# Reading side-chain changes in a minibinder against a Donghicola thioesterase

The starting design is a 67-residue minibinder that lays its first strand alongside a strand of its target, a putative thioesterase from Donghicola. All structures and binding changes here are a computational model's predictions, not observations.

Target sequence: MGFTTARMTLIYHTPLTREDLRAQNVPDSWPFGIADRVHYGDLDTNSHVNNAVYLKWFENIRVQYFQAWDILKFQAGEPRVVLKSLAVEYHKEMFMNEDYVVAARTASFRNTSFRQEYAVYSGDLRVTGQAVIVMLQPDAPEKMALPDALKQRFIQVDGATAG

Starting design: SELEELLYPVRVEITLDDDKRVHATVRFGSGQVRRFDQPASPGPDPADPPLSDVAAILAEAQARARQ

Folding the sequences together gives this model.
């Protein structure tokens, strides 16, 4: 009896390959995702994942995305990014020990802002989210133009539209 | 549960104003709508949204809908 590499253990906390995303039923339109598993501390008193916990998952994927897209390098003098708005839609509840993937993509951008979309998959779609993110100058309240290289990456990798 | 089935899907929309106010609207599957307008708690990091405010709003809206 032999096992194939197709039954390999899901890798947590690290960006998944495109193949791994597809294996977790994440649609091809999502270029970025990280897997984890629901822990006891994520549950409310009704044994479902607390609805507020998903916001932490979105925060985590957002920071990882920023690092992977070179938006934030955690170096002195870099631009700041701030959250202007957030929307979340809860479709189905999640339970202890479910493996899940949080996925992220940039859907559109303007000169100084971009709109991200998030999804949580655990076999099927559980939660969706959106955020509007604004780029600011490093040491001032003024907005900053998105770098051209970043805009091109949003188009080429995320399939984003200028808007 | 019967209440949870009546509440889903839940949609939460949140905006942070220039003056650091949080505006939120929560829509439940039942058609109920709850609105919130409150000062934002200070955030330590620009990449970190006002998660505590959003979480508190969501918890309160869910609790009210269950009554």
């Amino acid at each position: 009896m032999g096992f194939t590499t197709a039954r390999m253990t899901l890798i947590y906390h690290t960006p998944l390959t495109r193949e791994d995303l597809r294996a977790q039923n994440v649609p091809d339109s999502w270029p970025f995702g990280i897997a984890d598993r629901v822990h006891y501390g994520d549950l409310d008193t009704n044994s479902h994942v607390n609805n507020a916990v998903y916001l932490k998952w979105f925060e985590n994927i957002r920071v990882q995305y920023f690092q992977a897209w070179d938006i934030l390098k955690f170096q002195a003098g870099e631009p700041r990014v701030v959250l202007k708005s957030l929307a979340v839609e809860y479709h189905k509840e999640m339970f202890m020990n479910e493996d899940y993937v949080v996925a992220a993509r940039t859907a559109s951008f303007r000169n100084t802002s971009f709109r991200q979309e998030y999804a949580v998959y655990s076999g099927d779609l559980r939660v969706t989210g959106q955020a509007v993110i604004v780029m600011l100058q490093p040491d001032a309240p003024e907005k900053m133009a998105l770098p051209d290289a970043l805009k091109q990456r949003f188009i080429q990798v995320d399939g984003a539209t200028a808007g | 549960s019967e209440l949870e089935e009546l509440l889903y899907p839940v949609r939460v929309e949140i905006t942070l104003d220039d003056d650091k106010r949080v505006h939120a609207t929560v829509r439940f599957g039942s058609g109920q709508v709850r609105r919130f307008d409150q000062p934002a708690s200070p955030g330590p990091d620009p990449a970190d949204p006002p998660l505590s405010d959003v979480a508190a709003i969501l918890a309160e809206a869910q609790a009210r809908a269950r009554q």

Binder residues Val10, Val12, Ile14 and Leu16 form backbone hydrogen bonds with target residues Tyr90, Val88, Leu86 and Lys84, respectively. The binder's second helix rests on the target's helical Asn51 and Leu55, while binder loops reach target Glu93 at one end and Leu83 at the other. Each variant is compared with the working design, meaning the best so far.

## Proline 49 to arginine

The binder's loop residue Pro49 rests against target Leu83. If it becomes arginine, predicted binding stays flat. Arg49 finds no lasting partner, which suggests the proline contact contributes little.

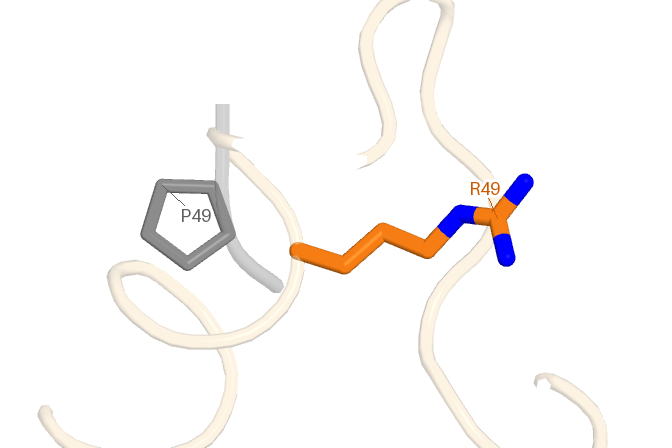
Proline 49 to arginine, with the old binder overlaid on the new pose, the old side chain gray and the new orange; target residues, blue elsewhere, are too distant to draw. The close-ups each come from a single predicted structure, whose polar contacts are dashed; the text goes by what most predictions agree on, which may be fewer bonds.

## Aspartate 48 to alanine

Next door, Asp48 lies against the similarly charged target Glu59. With alanine here, modelled affinity holds steady. The repulsion and the contact both disappear, perhaps cancelling out.

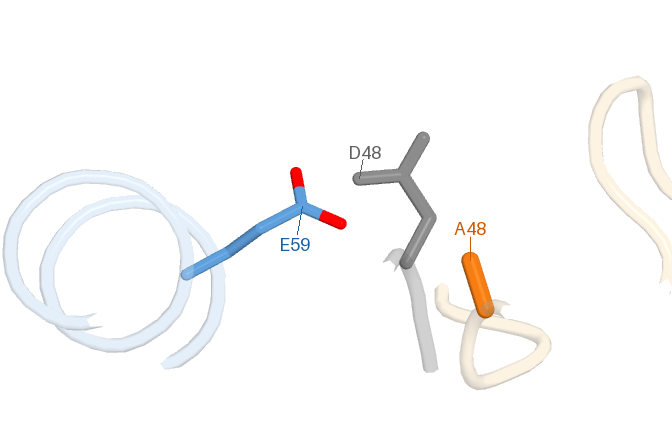
Aspartate 48 to alanine, beside target Glu59.

## Leucine 58 to arginine

Leu58, in the binder's second helix, touches target Asn51 and Tyr90. The computed verdict on arginine: a loss. The variant cannot be placed reliably, so it is only a guess that this spot resists a long, charged side chain.

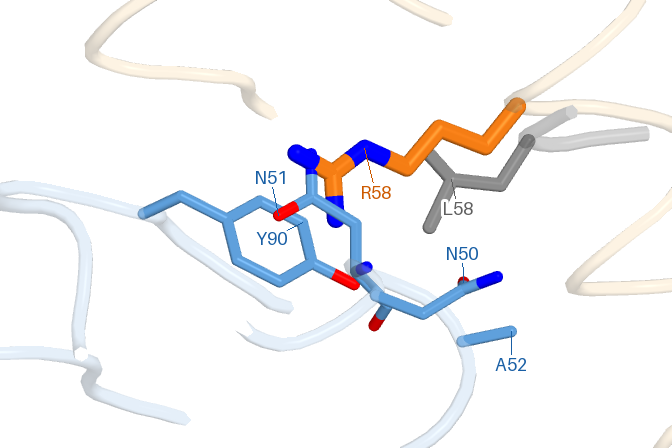
Leucine 58 to arginine, overlaid on the earlier design's pose, with target Asn50, Asn51, Ala52 and Tyr90.

## Glutamate 4 to lysine

Glu4, in the binder's first helix, sits near another acid, target Glu93. Lysine is predicted to make the binder neither tighter nor looser. It forms a salt bridge with Glu93, but competition from water may limit the benefit.

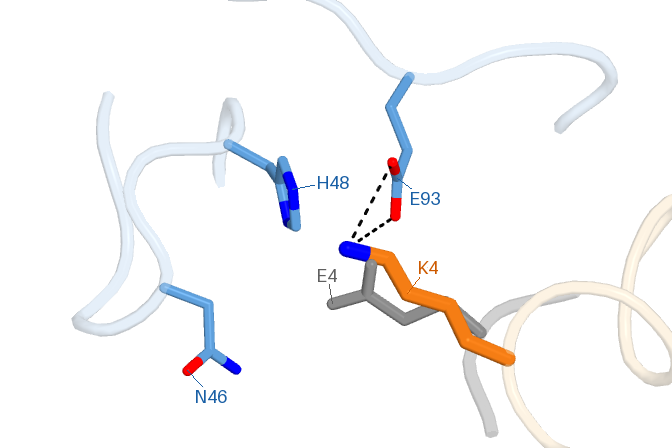
Glutamate 4 to lysine, with target Asn46, His48 and Glu93.

## Tyrosine 8 to arginine and alanine 47 to asparagine

In the binder's loops, Tyr8 contacts target Tyr90, His91 and Glu93, hydrogen-bonding to the last, while Ala47 grazes target Val81. If both mutations are applied, predicted binding goes up sharply, and this becomes the working design.

Arg8 makes a salt bridge with target Glu93, and Asn47 meets target Val82. Binder Asp48 also escapes target Glu59 and hydrogen-bonds to the backbone of target Leu83. Better charge matching plausibly helps, but neither mutation can be credited alone.

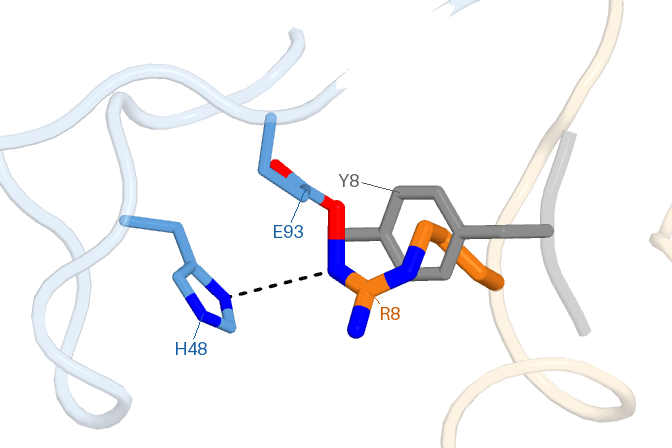
Tyrosine 8 to arginine, with the old binder overlaid on the new pose, near target His48 and Glu93.

## Leucine 58 to isoleucine

Binder Leu58 now touches target Asn51 and Ala52. With isoleucine in its place, computed affinity holds steady. Both contacts survive, so a similar hydrophobic side chain seems sufficient where arginine was not.

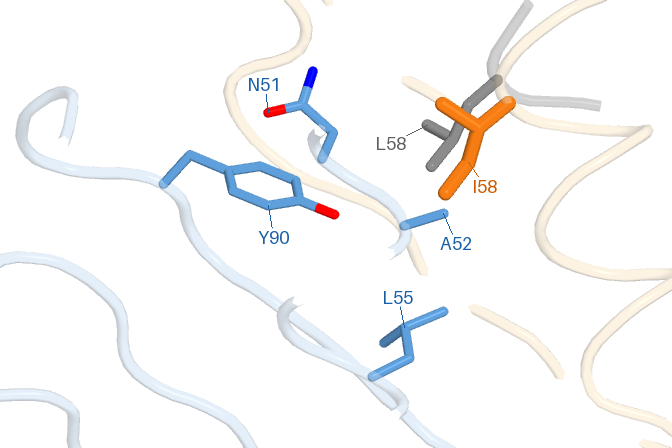
Leucine 58 to isoleucine, among target Asn51, Ala52, Leu55 and Tyr90.

## Isoleucine 14 to alanine

Ile14, in the binder's first strand, pairs with target Leu86 through its backbone. The predicted verdict on alanine: a gain, and it is kept. The backbone bond remains and binder Val12 gains contact with target Val88, although binder residues 47, 48 and 51 lose contacts. A smaller side chain may let the strands settle together.

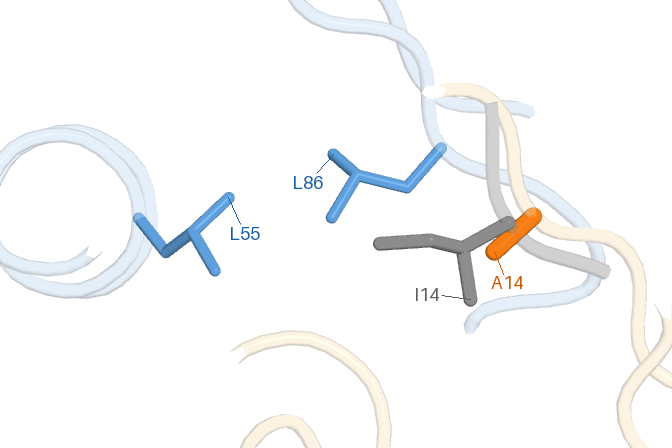
Isoleucine 14 to alanine, with target Leu55 and Leu86.

## Threonine 15 to tyrosine

Thr15, next along the binder strand, leans on target Ser85. Tyrosine is expected to bind about as tightly as the working design. The ring touches only that same serine, so its bulk apparently adds little.

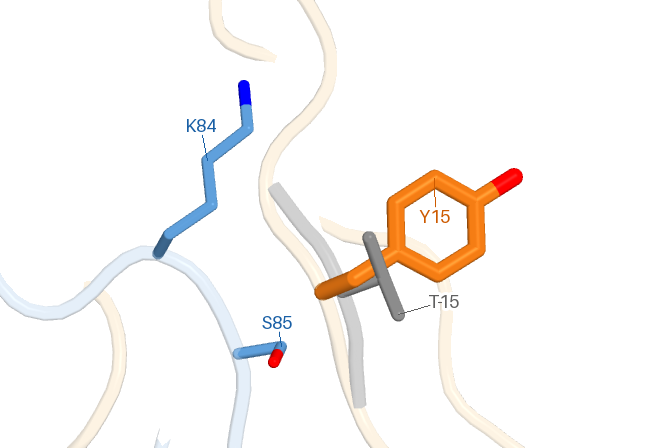
Threonine 15 to tyrosine, with target Lys84 and Ser85.

## Aspartate 48 to tyrosine and valine 54 to asparagine

Binder Asp48 now only brushes target Val81 and Leu83, while the helix's Val54 sits against target Leu55. If both are changed, predicted binding goes down.

Tyr48 reaches target Val82, Leu136 and Pro141, but Asn54 loses hold of Leu55. Giving up that hydrophobic contact may outweigh the new packing, though the two effects are not separated.

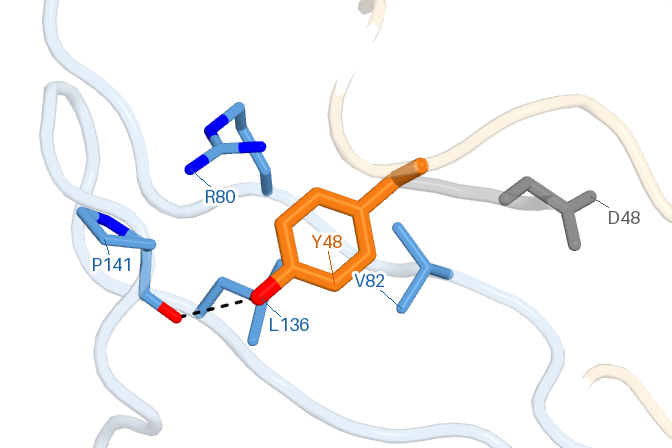
Aspartate 48 to tyrosine, with the old binder overlaid on the new pose, near target Arg80, Val82, Leu136 and Pro141.

## Aspartate 17 to glutamate

Asp17 ends the binder's first strand, hardly touching target Lys84. Lengthen it to glutamate and modelled affinity falls steeply. Glu17 has no stable contact, the binder shifts, its Val12 loses its packing, and its Asp18 loses a salt bridge to target Lys84. Those losses could explain the drop, but why one extra methylene triggers them is unclear.

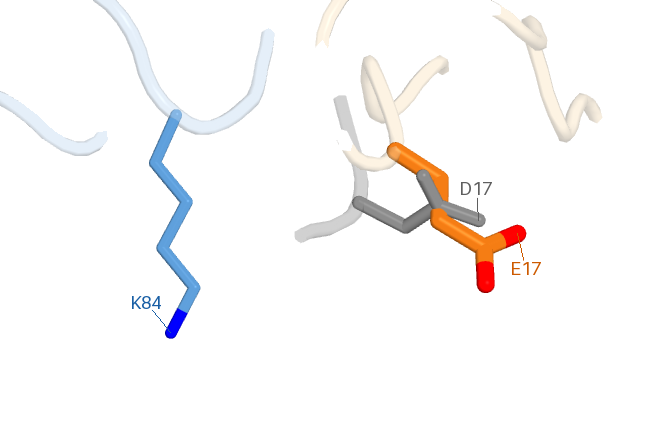
Aspartate 17 to glutamate, near target Lys84.

## Glutamate 13 to glutamine and asparagine 47 to aspartate

The binder's strand residue Glu13 skims target Leu86 and Ala87, and its Asn47 currently lacks a steady partner. The computed verdict on the pair: a large loss.

Gln13 contacts target Ala87, and Asp47 forms a salt bridge with target Arg80. However, binder Val12 stops packing against target Val88 and Tyr90, which may matter more. Neither mutation can be blamed individually.

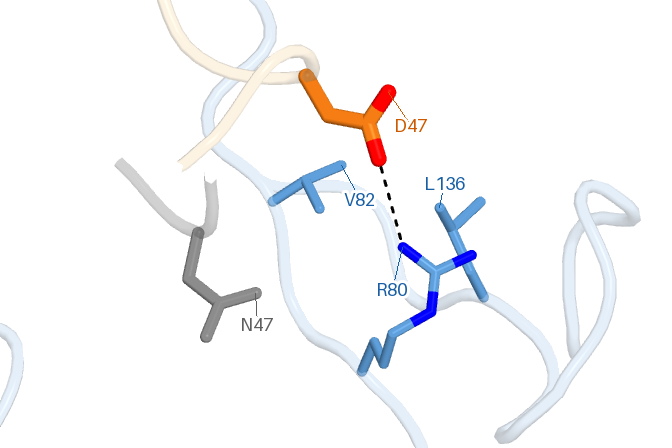
Asparagine 47 to aspartate, with the old binder overlaid on the new pose, near target Arg80, Val82 and Leu136.

## Proline 9 to isoleucine

Pro9, just before the binder's strand, makes only glancing contact with target Asn51 and Tyr90. Isoleucine is predicted to make a tighter binder and is carried forward. Ile9 packs against Tyr90, probably covering more of the aromatic ring.

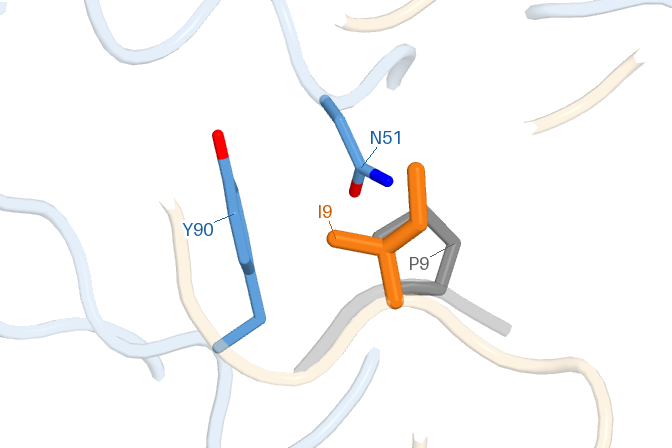
Proline 9 to isoleucine, with target Asn51 and Tyr90.

## Proline 49 to leucine

Binder Pro49 still rests on target Leu83. If it becomes leucine, predicted binding goes up, and the mutation joins the working design.

Leu49 touches target Leu83 and Ser85 and forms a backbone hydrogen bond with Leu83. Nearby, binder Asp45 gains a salt bridge to target Arg80. Replacing proline frees a backbone NH, but arginine did that without benefit in the starting design, so hydrophobic packing or the changed surroundings probably matter too.

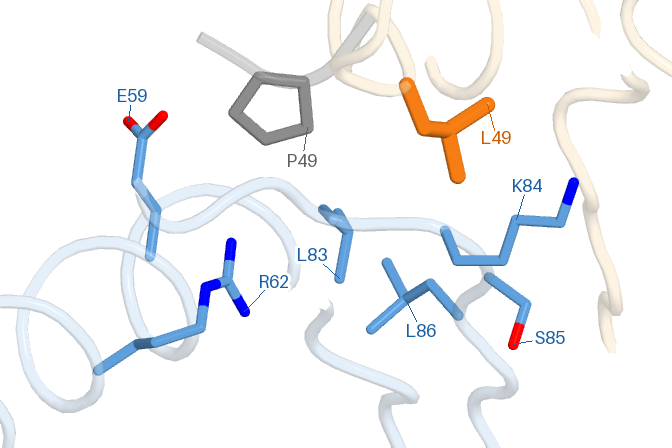
Proline 49 to leucine, with target Glu59, Arg62 and Leu83 through Leu86.

## Asparagine 47 to aspartate and aspartate 48 to glutamate

Binder Asn47 now contacts target Val82 and Leu136, while binder Asp48 touches Val82 and bonds to the target's Leu83 backbone. With both mutated, computed affinity holds steady. Asp47 pairs with target Arg80, but Glu48 approaches target Glu59 and binder Asp18 loses its salt bridge, so the electrostatic changes may cancel.

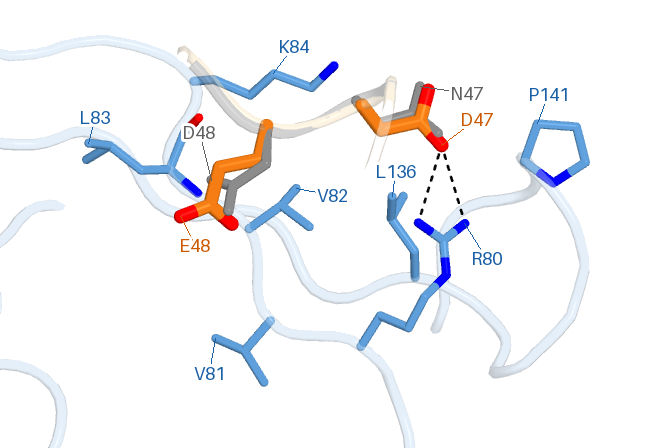
Asparagine 47 to aspartate and aspartate 48 to glutamate, with target Arg80 through Lys84, Leu136 and Pro141.

## Leucine 16 to asparagine and leucine 49 to valine

Binder Leu16 and Leu49 make backbone bonds to target Lys84 and Leu83, respectively, with Leu49 also touching target Leu83 and Ser85. The predicted verdict on replacing both: neutral. The backbone bonds persist and Val49 still covers Leu83, apparently preserving what matters.

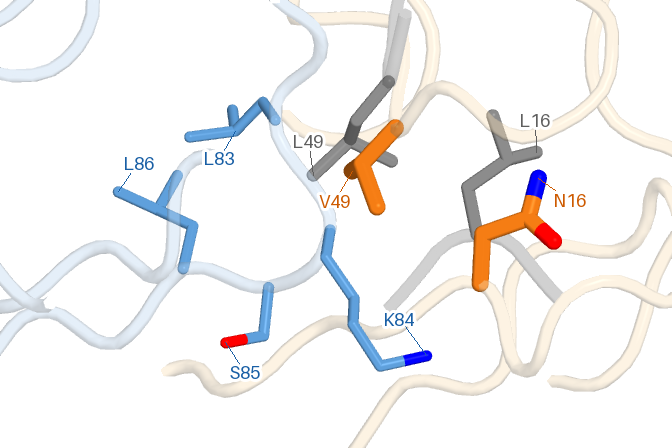
Leucine 49 to valine and leucine 16 to asparagine, along target Leu83 through Leu86.

## Arginine 11 to valine and alanine 14 to tyrosine

On the binder strand, Arg11 forms a salt bridge with target Glu89, and Ala14 pairs with target Leu86. Together these mutations are predicted to make a looser binder.

Val11 touches Glu89 but cannot pair with its charge, while Tyr14 adds packing against Leu86. The missing salt bridge, renewed bulk at position 14, or both could be responsible.

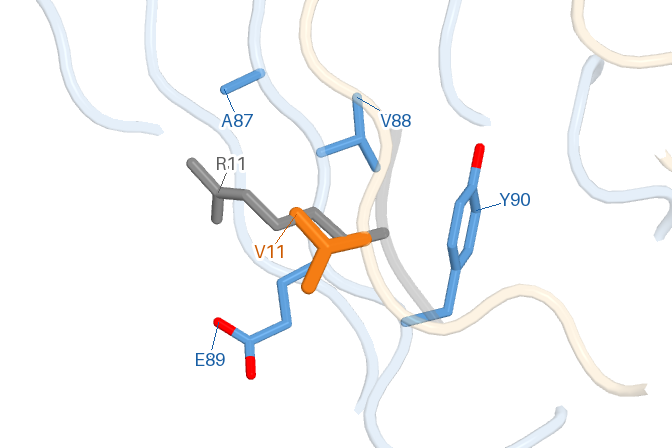
Arginine 11 to valine, with target Ala87 through Tyr90.

## Asparagine 47 to leucine

Binder Asn47 lies against target Val82 and Leu136. If leucine replaces it, modelled binding stays flat. Leu47 keeps Leu136 and exchanges Val82 for target Pro141, seemingly an even trade.

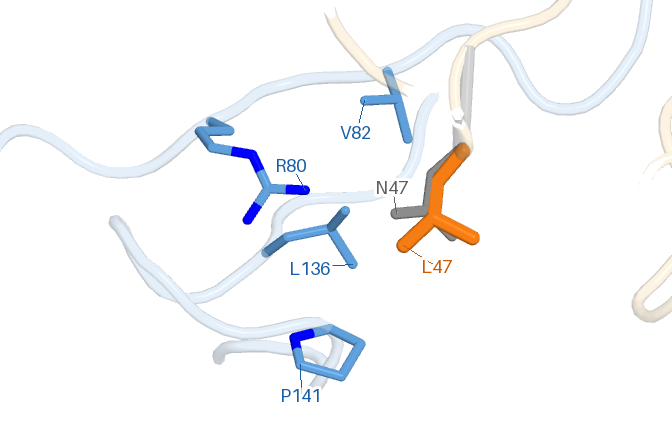
Asparagine 47 to leucine, with target Arg80, Val82, Leu136 and Pro141.

## Glutamate 13 to aspartate

Binder Glu13 scarcely reaches target Leu86 and Ala87. Shorten it to aspartate and predicted affinity holds steady. Asp13 is equally peripheral, which may explain the tolerance. Binder Val12 loses contact with target Tyr90, suggesting that this contact alone is dispensable.

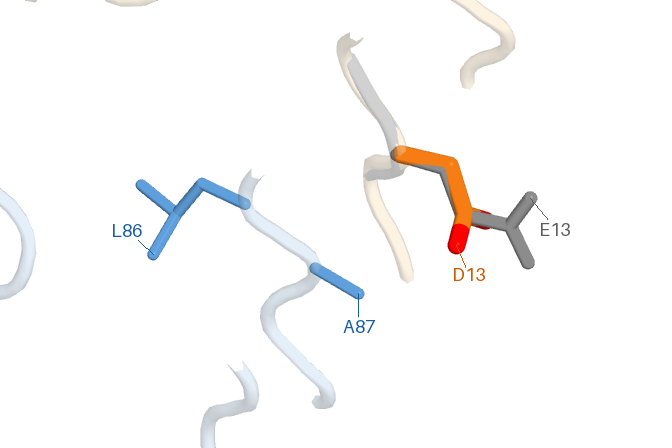
Glutamate 13 to aspartate, with target Leu86 and Ala87.

## The resulting design and what the target favors

The best design combines tyrosine 8 to arginine, proline 9 to isoleucine, isoleucine 14 to alanine, alanine 47 to asparagine and proline 49 to leucine. It is predicted to bind far better than the start, with a confidently modelled interface.

Final design: SELEELLRIVRVEATLDDDKRVHATVRFGSGQVRRFDQPASPGPDPNDLPLSDVAAILAEAQARARQ

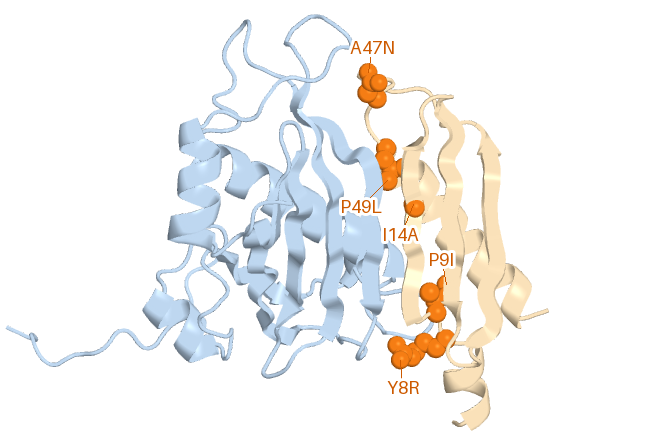
The whole final complex, with the target pale blue, the binder pale orange and side chains that differ from the start as orange spheres.

The predictions favor a binder strand whose positions 10, 12, 14 and 16 pair with the target backbone from Tyr90 to Lys84, with a small side chain at 14. Binder Val12 appears to need its packing against target Val88, which disappears in both large losses. Around that strand, they favor aliphatic side chains: binder position 9 on target Tyr90, 49 on Leu83, 58 on Asn51 and Ala52, and probably 54 on Leu55.

Complementary charges line the interface, with binder Arg11, Asp18 and Asp45 facing target Glu89, Lys84 and Arg80. Binder Arg8 and Asn47 are favored as a pair, although Arg8 ends up bonding to the target's Tyr90 backbone and position 47 also accepts leucine.

The predictions argue against arginine at binder position 58 and glutamate at 17. They also disfavor three binder combinations: Tyr48 with Asn54, Gln13 with Asp47, and Val11 with Tyr14. Each adds contacts while disturbing existing ones, so check what a mutation costs across the whole interface.